Scientist: An asparagine sits in a target loop where two of the binder's helices reach it. The target is an AMP-binding enzyme C-terminal domain-containing protein from Actinomycetota, and the design is a 67-residue minibinder.

The target sequence is: MAIVDRKKELYIVNGFNVSPAEVEALLLLEGSLAQAAVVGVPDPVSGEAGVAYVVPRPGTRADPEALRAWARANMSGYKVPRRMIVVDALPTNVNGKIDKLALRERLAHEG

The starting design is: SDADFERFKRQLRRVFRRARREGELSDDLAREIKRILKDYKAKAENMAEKEAASDFYEDLLDEFERQ

Co-folded model of the target and the binder:
Amino acid sequence: MAIVDRKKELYIVNGFNVSPAEVEALLLLEGSLAQAAVVGVPDPVSGEAGVAYVVPRPGTRADPEALRAWARANMSGYKVPRRMIVVDALPTNVNGKIDKLALRERLAHEG
Amino acid sequence: SDADFERFKRQLRRVFRRARREGELSDDLAREIKRILKDYKAKAENMAEKEAASDFYEDLLDEFERQ
């Protein structure tokens, strides 16, 4: 049981722990997405805020506004990603896993 | 209490009205929001009240960003 390792996978919004994995799983329930990757980024009010990178299923179009509306109806508001960014593919690391460090680095350079 | 929560909501709405007039959520306004959230969460009696405050803030921010 690897319970301690989940703390490395959390970010803080308005004092609440948010699990990227939980938010990713919830977003996938909406049905239009093949993949979702959520990262926390610094925010001057909430501490951190979630950003979701989403990949549409083949033959579908992901609408960020509709996805956020769905999320607001299906999870606590503080868990809803602040931004939804539609991408064609997610970066992967040498192990073939989604490279969340790369995603956070992209967001850090958007300043 | 319900009165505390209603006061909290009025305080946040006032800040967002200023943000709309100014055209941005400035650092000064962000600091004021953070203080209002902190002050209310210190009075909140349970996690549900703290969550409601956080959710109300996120709703106002979402409305502001849509404009």

How do they fit together?

Colleague: Every structure and outcome here is computed, and none is measured. That asparagine, target N14, hydrogen-bonds to binder helices 2 and 3. Helix 3 supplies most of the interface, lying against target F16, Y78 and V45 and presenting acidic side chains to target R68, R72 and R82.

Scientist: Binder M47, in helix 3, rests against target F16. What does M47R do?

Colleague: It gives a predicted gain and becomes the current lead. The arginine keeps the F16 contact and adds a hydrogen bond to target Y78. Its long stem probably stands in for methionine while its polar tip reaches the tyrosine.

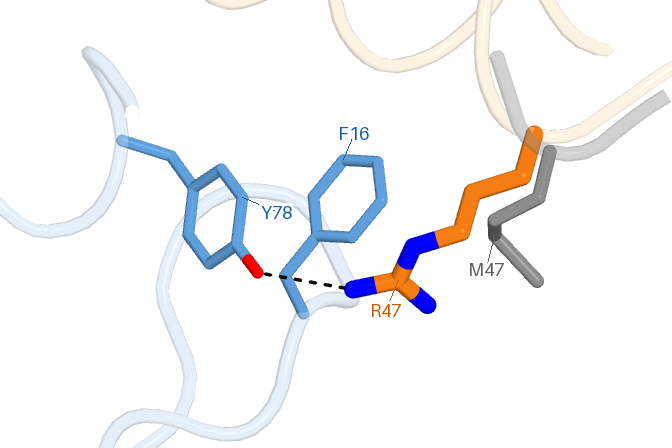
M47R beside target F16 and Y78, with the old side chain gray, the new one orange and target residues blue. Only one of the repeated predictions is pictured each time, with dashes for its possible hydrogen bonds; the text follows the consensus of the predictions, so the two can differ.

Scientist: One turn along, binder E51 touches target F16 and Y78 and hydrogen-bonds to S76. What about E51D?

Colleague: That variant is predicted to bind far worse, and it cannot be placed reliably on the target. Aspartate keeps the charge but is a carbon shorter, so reach may matter here.

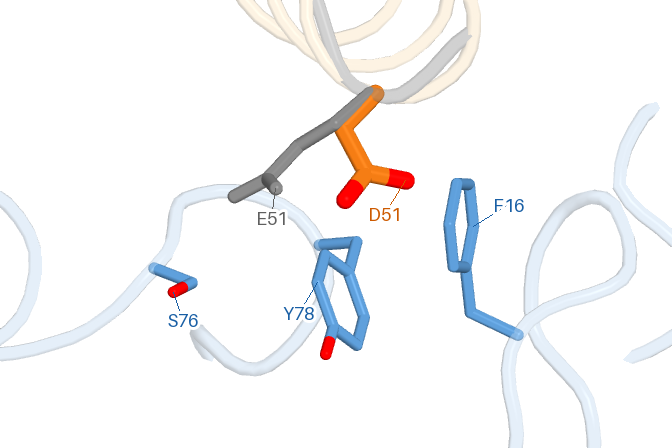
E51D laid onto the earlier design's pose, with target F16, S76 and Y78.

Scientist: Binder Y57, also in helix 3, leans on target V45. How does Y57W fare?

Colleague: It ranks lower than the current lead. Tryptophan still meets V45, but binder E51 loses its hydrogen bond to target S76. The larger ring may shift how the helix sits.

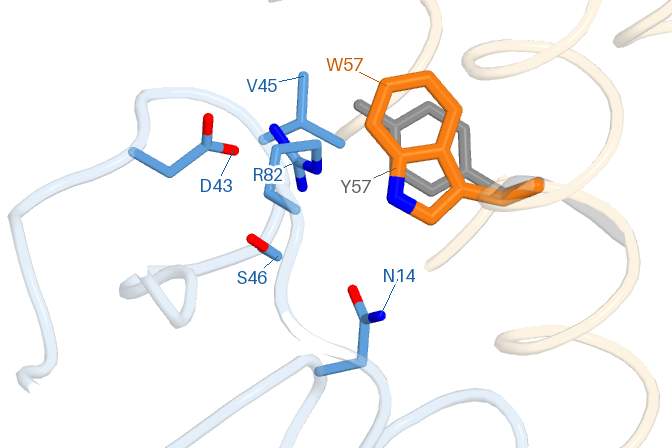
Y57W among target N14, D43, V45, S46 and R82.

Scientist: Binder D55 lies against target G77 and hydrogen-bonds to the Y78 backbone. What happens with D55M?

Colleague: The mutation is predicted to diminish binding. Methionine stays against G77 but drops the backbone bond, a likely part of the cost. Binder E51 also loses its bond to target S76, and binder D62 its salt bridge to target R72.

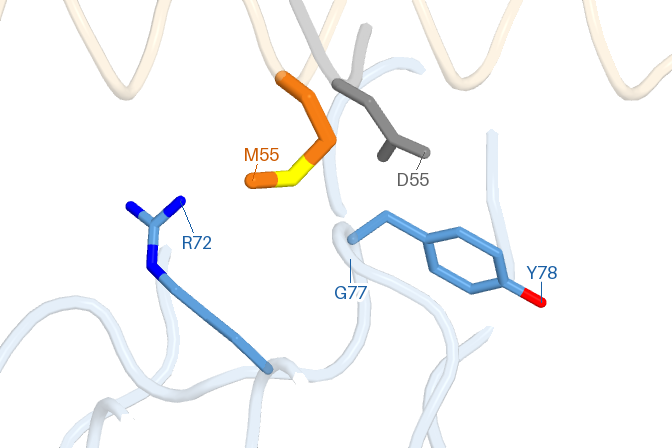
D55M with target R72, G77 and Y78.

Scientist: Suppose the binder tyrosine against target V45 becomes lysine, Y57K?

Colleague: That is a poorer predicted binder. Lysine hydrogen-bonds to target N14, S46 and the V45 backbone, and binder A30, K34 and L37 pick up contacts. However, its positive charge sits near target R82, and binder E51 loses its S76 bond. The additions apparently fail to offset the missing ring and the repulsion.

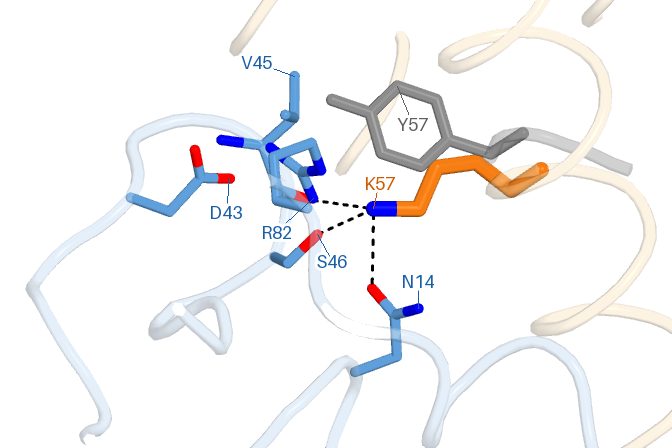
Y57K with target N14, D43, V45, S46 and R82.

Scientist: Binder S54, midway along helix 3, hydrogen-bonds to target N14 and nestles against both N14 and F16. What comes of S54M?

Colleague: A predicted loss. Methionine touches target N14, F16 and Y78, while binder K41 gains a bond to N14 and binder E58 a salt bridge to target R68. But the serine's hydrogen bond goes, as do those from binder E51 and D55 to target S76 and Y78. This spot seems to suit a small polar residue.

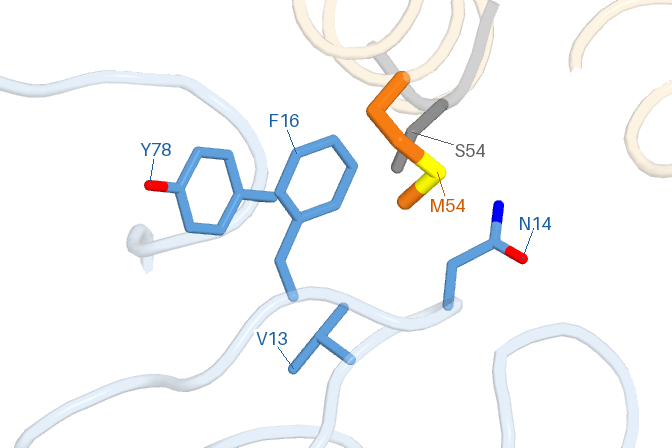
S54M beside target V13, N14, F16 and Y78.

Scientist: And Y57L, replacing the binder's ring at target V45 with a branched hydrophobic side chain?

Colleague: It is predicted to bind worse. Leucine leaves V45 and only grazes target N14. Binder K34 and L37 gain contacts, while binder E51 loses its S76 bond. Leucine probably lacks the reach or shape to replace tyrosine.

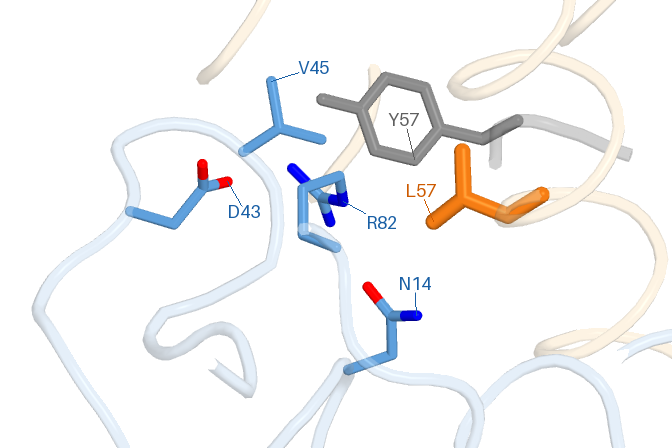
Y57L with target N14, D43, V45 and R82.

Scientist: The current lead's R47 touches target F16 and bonds to Y78. Where does R47A land?

Colleague: It ranks lower. Alanine hardly reaches F16 and offers Y78 no hydrogen bond, which supports the idea that arginine's length and polar tip are useful.

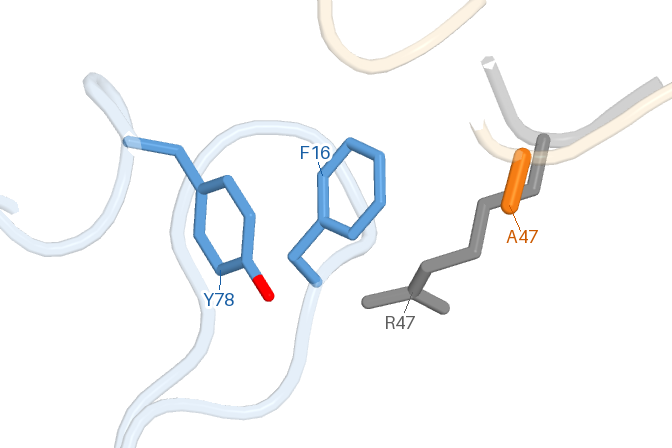
R47A next to target F16 and Y78.

Scientist: Binder E58, in helix 3, forms a salt bridge with target R82. What does E58R do?

Colleague: It brings a large predicted loss, with no dependable bound arrangement. Reversing the charge would put arginine beside arginine, so repulsion is a plausible cause.

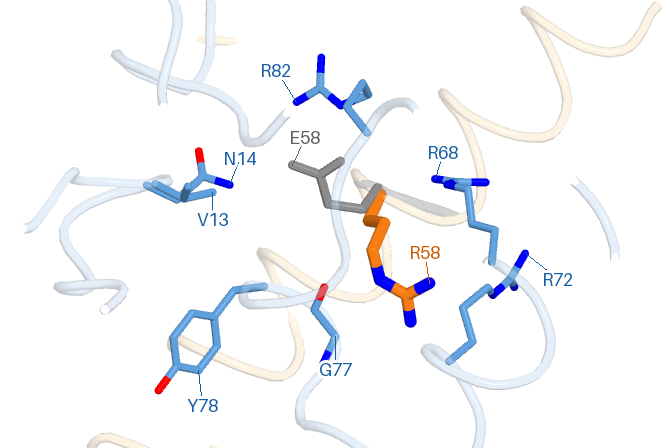
E58R laid onto the earlier design's pose, with target residues including R68, R72, Y78 and R82.

Scientist: What about Y57D, an acid in place of the binder's ring on target V45?

Colleague: That variant is a far poorer predicted binder, and its position on the target is uncertain. A short, charged side chain is probably ill suited to covering valine.

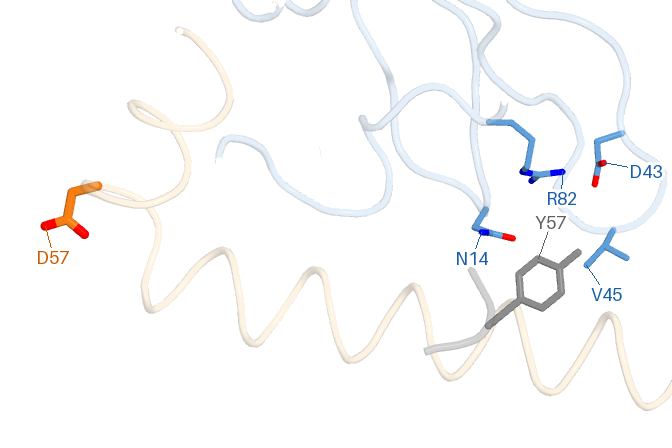
Y57D laid onto the earlier design's pose, with target N14, D43, V45 and R82.

Scientist: E58F exchanges the binder glutamate paired with target R82 for an aromatic ring. How does it compare?

Colleague: It is predicted to boost binding greatly, and joins M47R in the current lead. Phenylalanine settles against target V13, Y78 and R82, while binder D62 and E65 now form salt bridges with R82. Binder D55 gives up its bond to the Y78 backbone. The ring likely fills a partly hydrophobic patch while neighbouring acids take over the charge pairing.

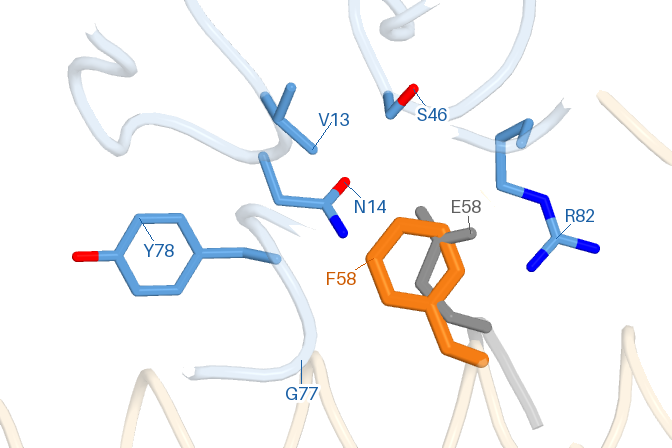
E58F with target residues including V13, Y78 and R82.

Scientist: Over in helix 2, binder K34 just brushes target P44 and V45. What is the result of K34F?

Colleague: It ranks below the current lead. Phenylalanine makes the same marginal contacts, so they don't explain the drop.

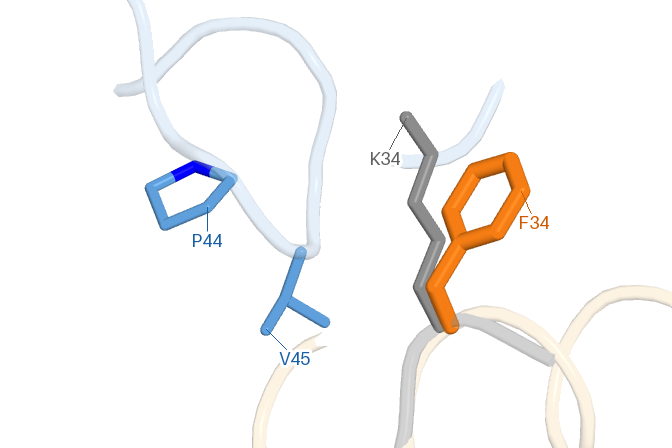
K34F near target P44 and V45.

Scientist: Y57F removes only the hydroxyl from the binder tyrosine on target V45. What follows?

Colleague: A large predicted loss, with no trustworthy placement of the binder. That suggests the hydroxyl matters, at least alongside binder F58, though the V45 contact doesn't explain why.

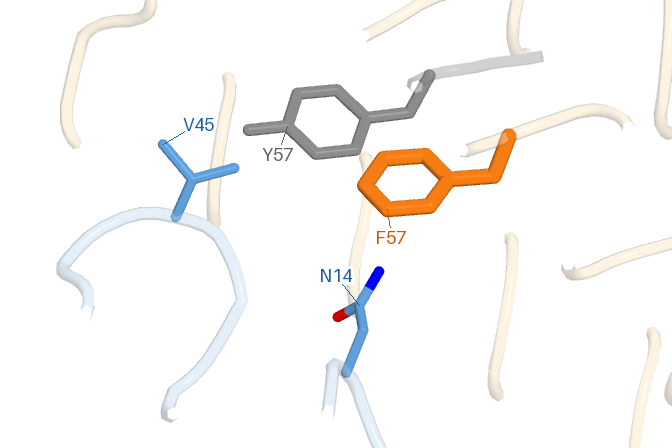
Y57F beside target N14 and V45.

Scientist: Near the end of helix 3, binder E65 now pairs with target R82. And E65Y?

Colleague: It is predicted to bind far worse. Tyrosine finds no lasting target contact, and binder F58 and D62 both lose their hold on R82. The glutamate may keep that arginine positioned for its other partners.

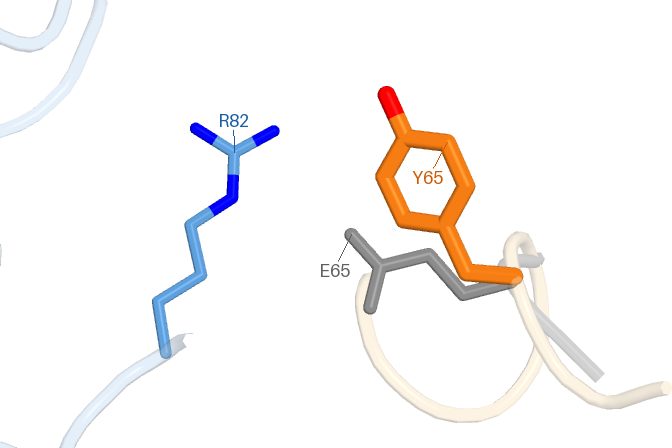
E65Y with target R82.

Scientist: Binder E51 still lies against target F16 and Y78. How does E51R do?

Colleague: It is a poorer predicted binder. Arginine touches both rings, and binder D55 regains its bond to the Y78 backbone, but binder R47 loses its own bond to Y78. Two nearby arginines may interfere with each other. Together with E51D, this suggests both length and charge count.

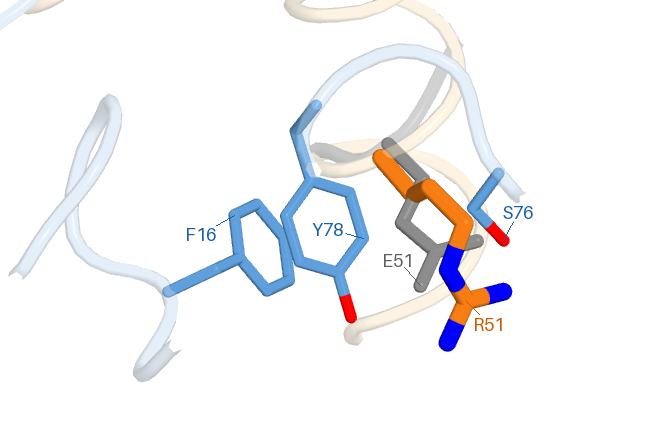
E51R with target F16, S76 and Y78.

Scientist: What if binder R47, with its target F16 contact and Y78 hydrogen bond, turns aromatic in R47F?

Colleague: The variant ranks lower. Phenylalanine touches both target rings but cannot make that hydrogen bond, and binder E51 loses contact with F16. Hydrophobic contact alone seems less useful here than contact combined with a polar tip.

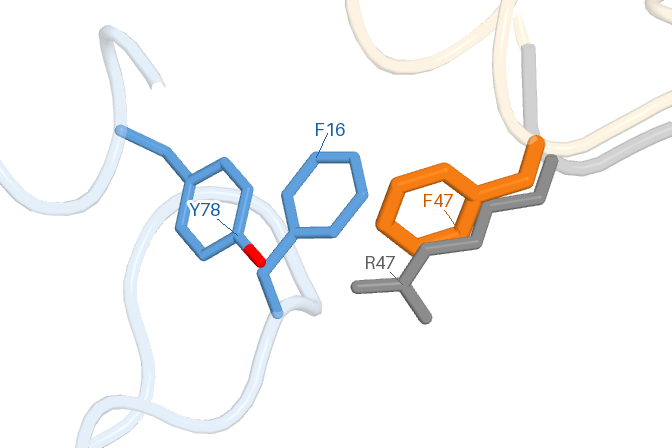
R47F beside target F16 and Y78.

Scientist: Binder L61, in helix 3, rests on target R82. What about L61F?

Colleague: It is predicted to diminish binding sharply, and no reliable complex emerges. Perhaps the rigid ring is too bulky for the space beside R82 and binder F58.

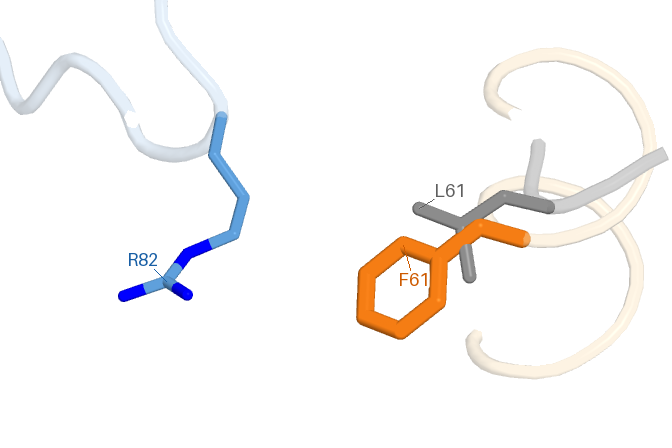
L61F with target R82.

Scientist: Binder K41, in helix 2, hydrogen-bonds to the backbone of target N14. What does K41R do?

Colleague: It is a better predicted binder and is carried forward as the current lead. Arginine bonds to the backbones of target N14 and G15 and also lies against G15. Its broad, flat tip can probably span more of the loop than lysine's amine can.

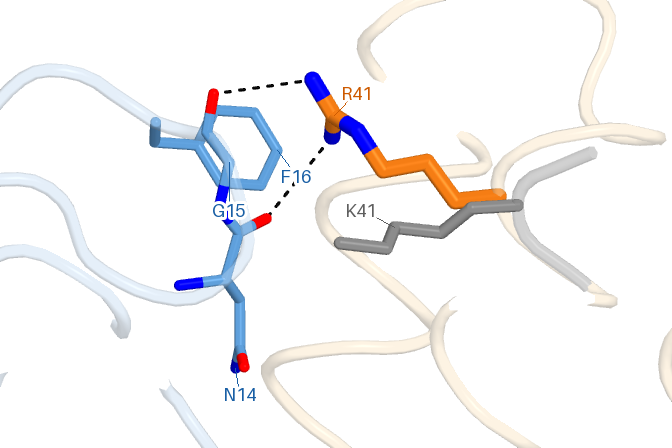
K41R with target N14, G15 and F16.

Scientist: Binder E22, in helix 1, has no persistent contact with the target. How does E22D rank?

Colleague: About level, so the current lead stands. Aspartate makes no lasting contact either, which is probably why the shortening matters so little.

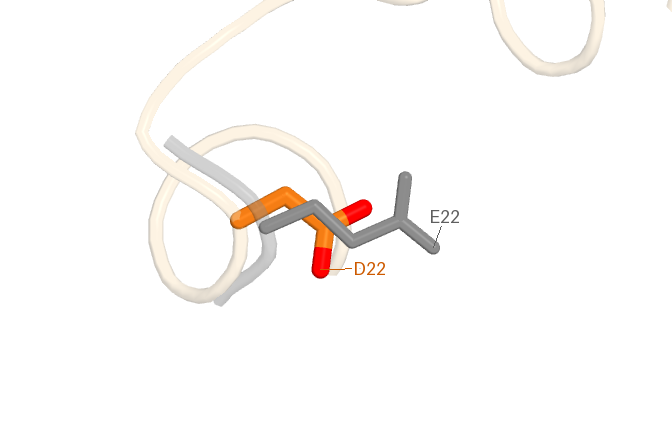
E22D, with no target residue close enough to be drawn.

Scientist: Which design is best overall?

Colleague: The one carrying M47R, E58F and K41R. It ranks far higher than the start, and its interface is predicted with confidence.

Its sequence is: SDADFERFKRQLRRVFRRARREGELSDDLAREIKRILKDYRAKAENRAEKEAASDFYFDLLDEFERQ

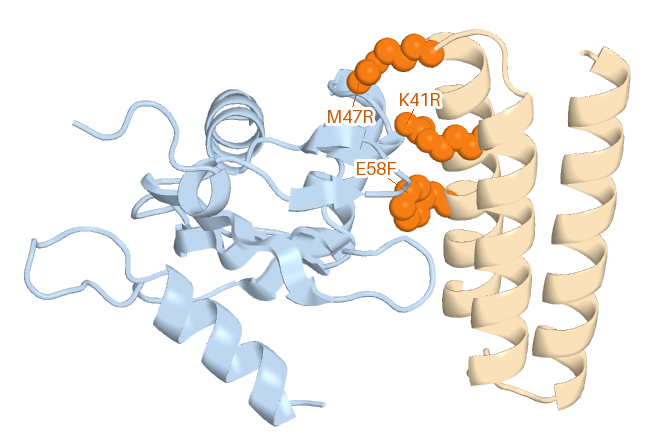
The whole final complex, with the target pale blue, the binder pale orange and the side chains from K41R, M47R and E58F as orange spheres.

Scientist: So what does this target want from a binder?

Colleague: The predictions favor a ring at binder position 58, against target V13, Y78 and R82; phenylalanine there gives the largest predicted gain, even though it replaces a salt bridge. Around it they favor leucine at 61 and acids facing the target's arginines. Binder D59 pairs with target R72, binder D62 with R68, R72 and R82, and binder E65 with R82. Of those acids, only E65 is probed by a mutation.

They also favor arginine where it can both lie against the target and donate hydrogen bonds: at binder 41, along the target N14 and G15 backbone, and at binder 47, beside target F16 and Y78. In the middle of helix 3, they prefer glutamate at 51 against those same rings, a small serine at 54 for target N14, and aspartate over methionine at 55. At 57, over target V45, tyrosine outranks every replacement tried, even phenylalanine.

Scientist: And what should a design avoid?

Colleague: The predictions disfavor positive charge at binder 57 or 58, near target R82, as well as shortening or reversing the acid at 51 and trading serine 54 for a bulky hydrophobic residue. They also disfavor the aromatic replacements tried at 34, 47, 61 and 65. Extra contacts do not guarantee a predicted gain, as Y57K and S54M show. The favored side chains are those that match the local shape and charge while letting their neighbours stay engaged with the target.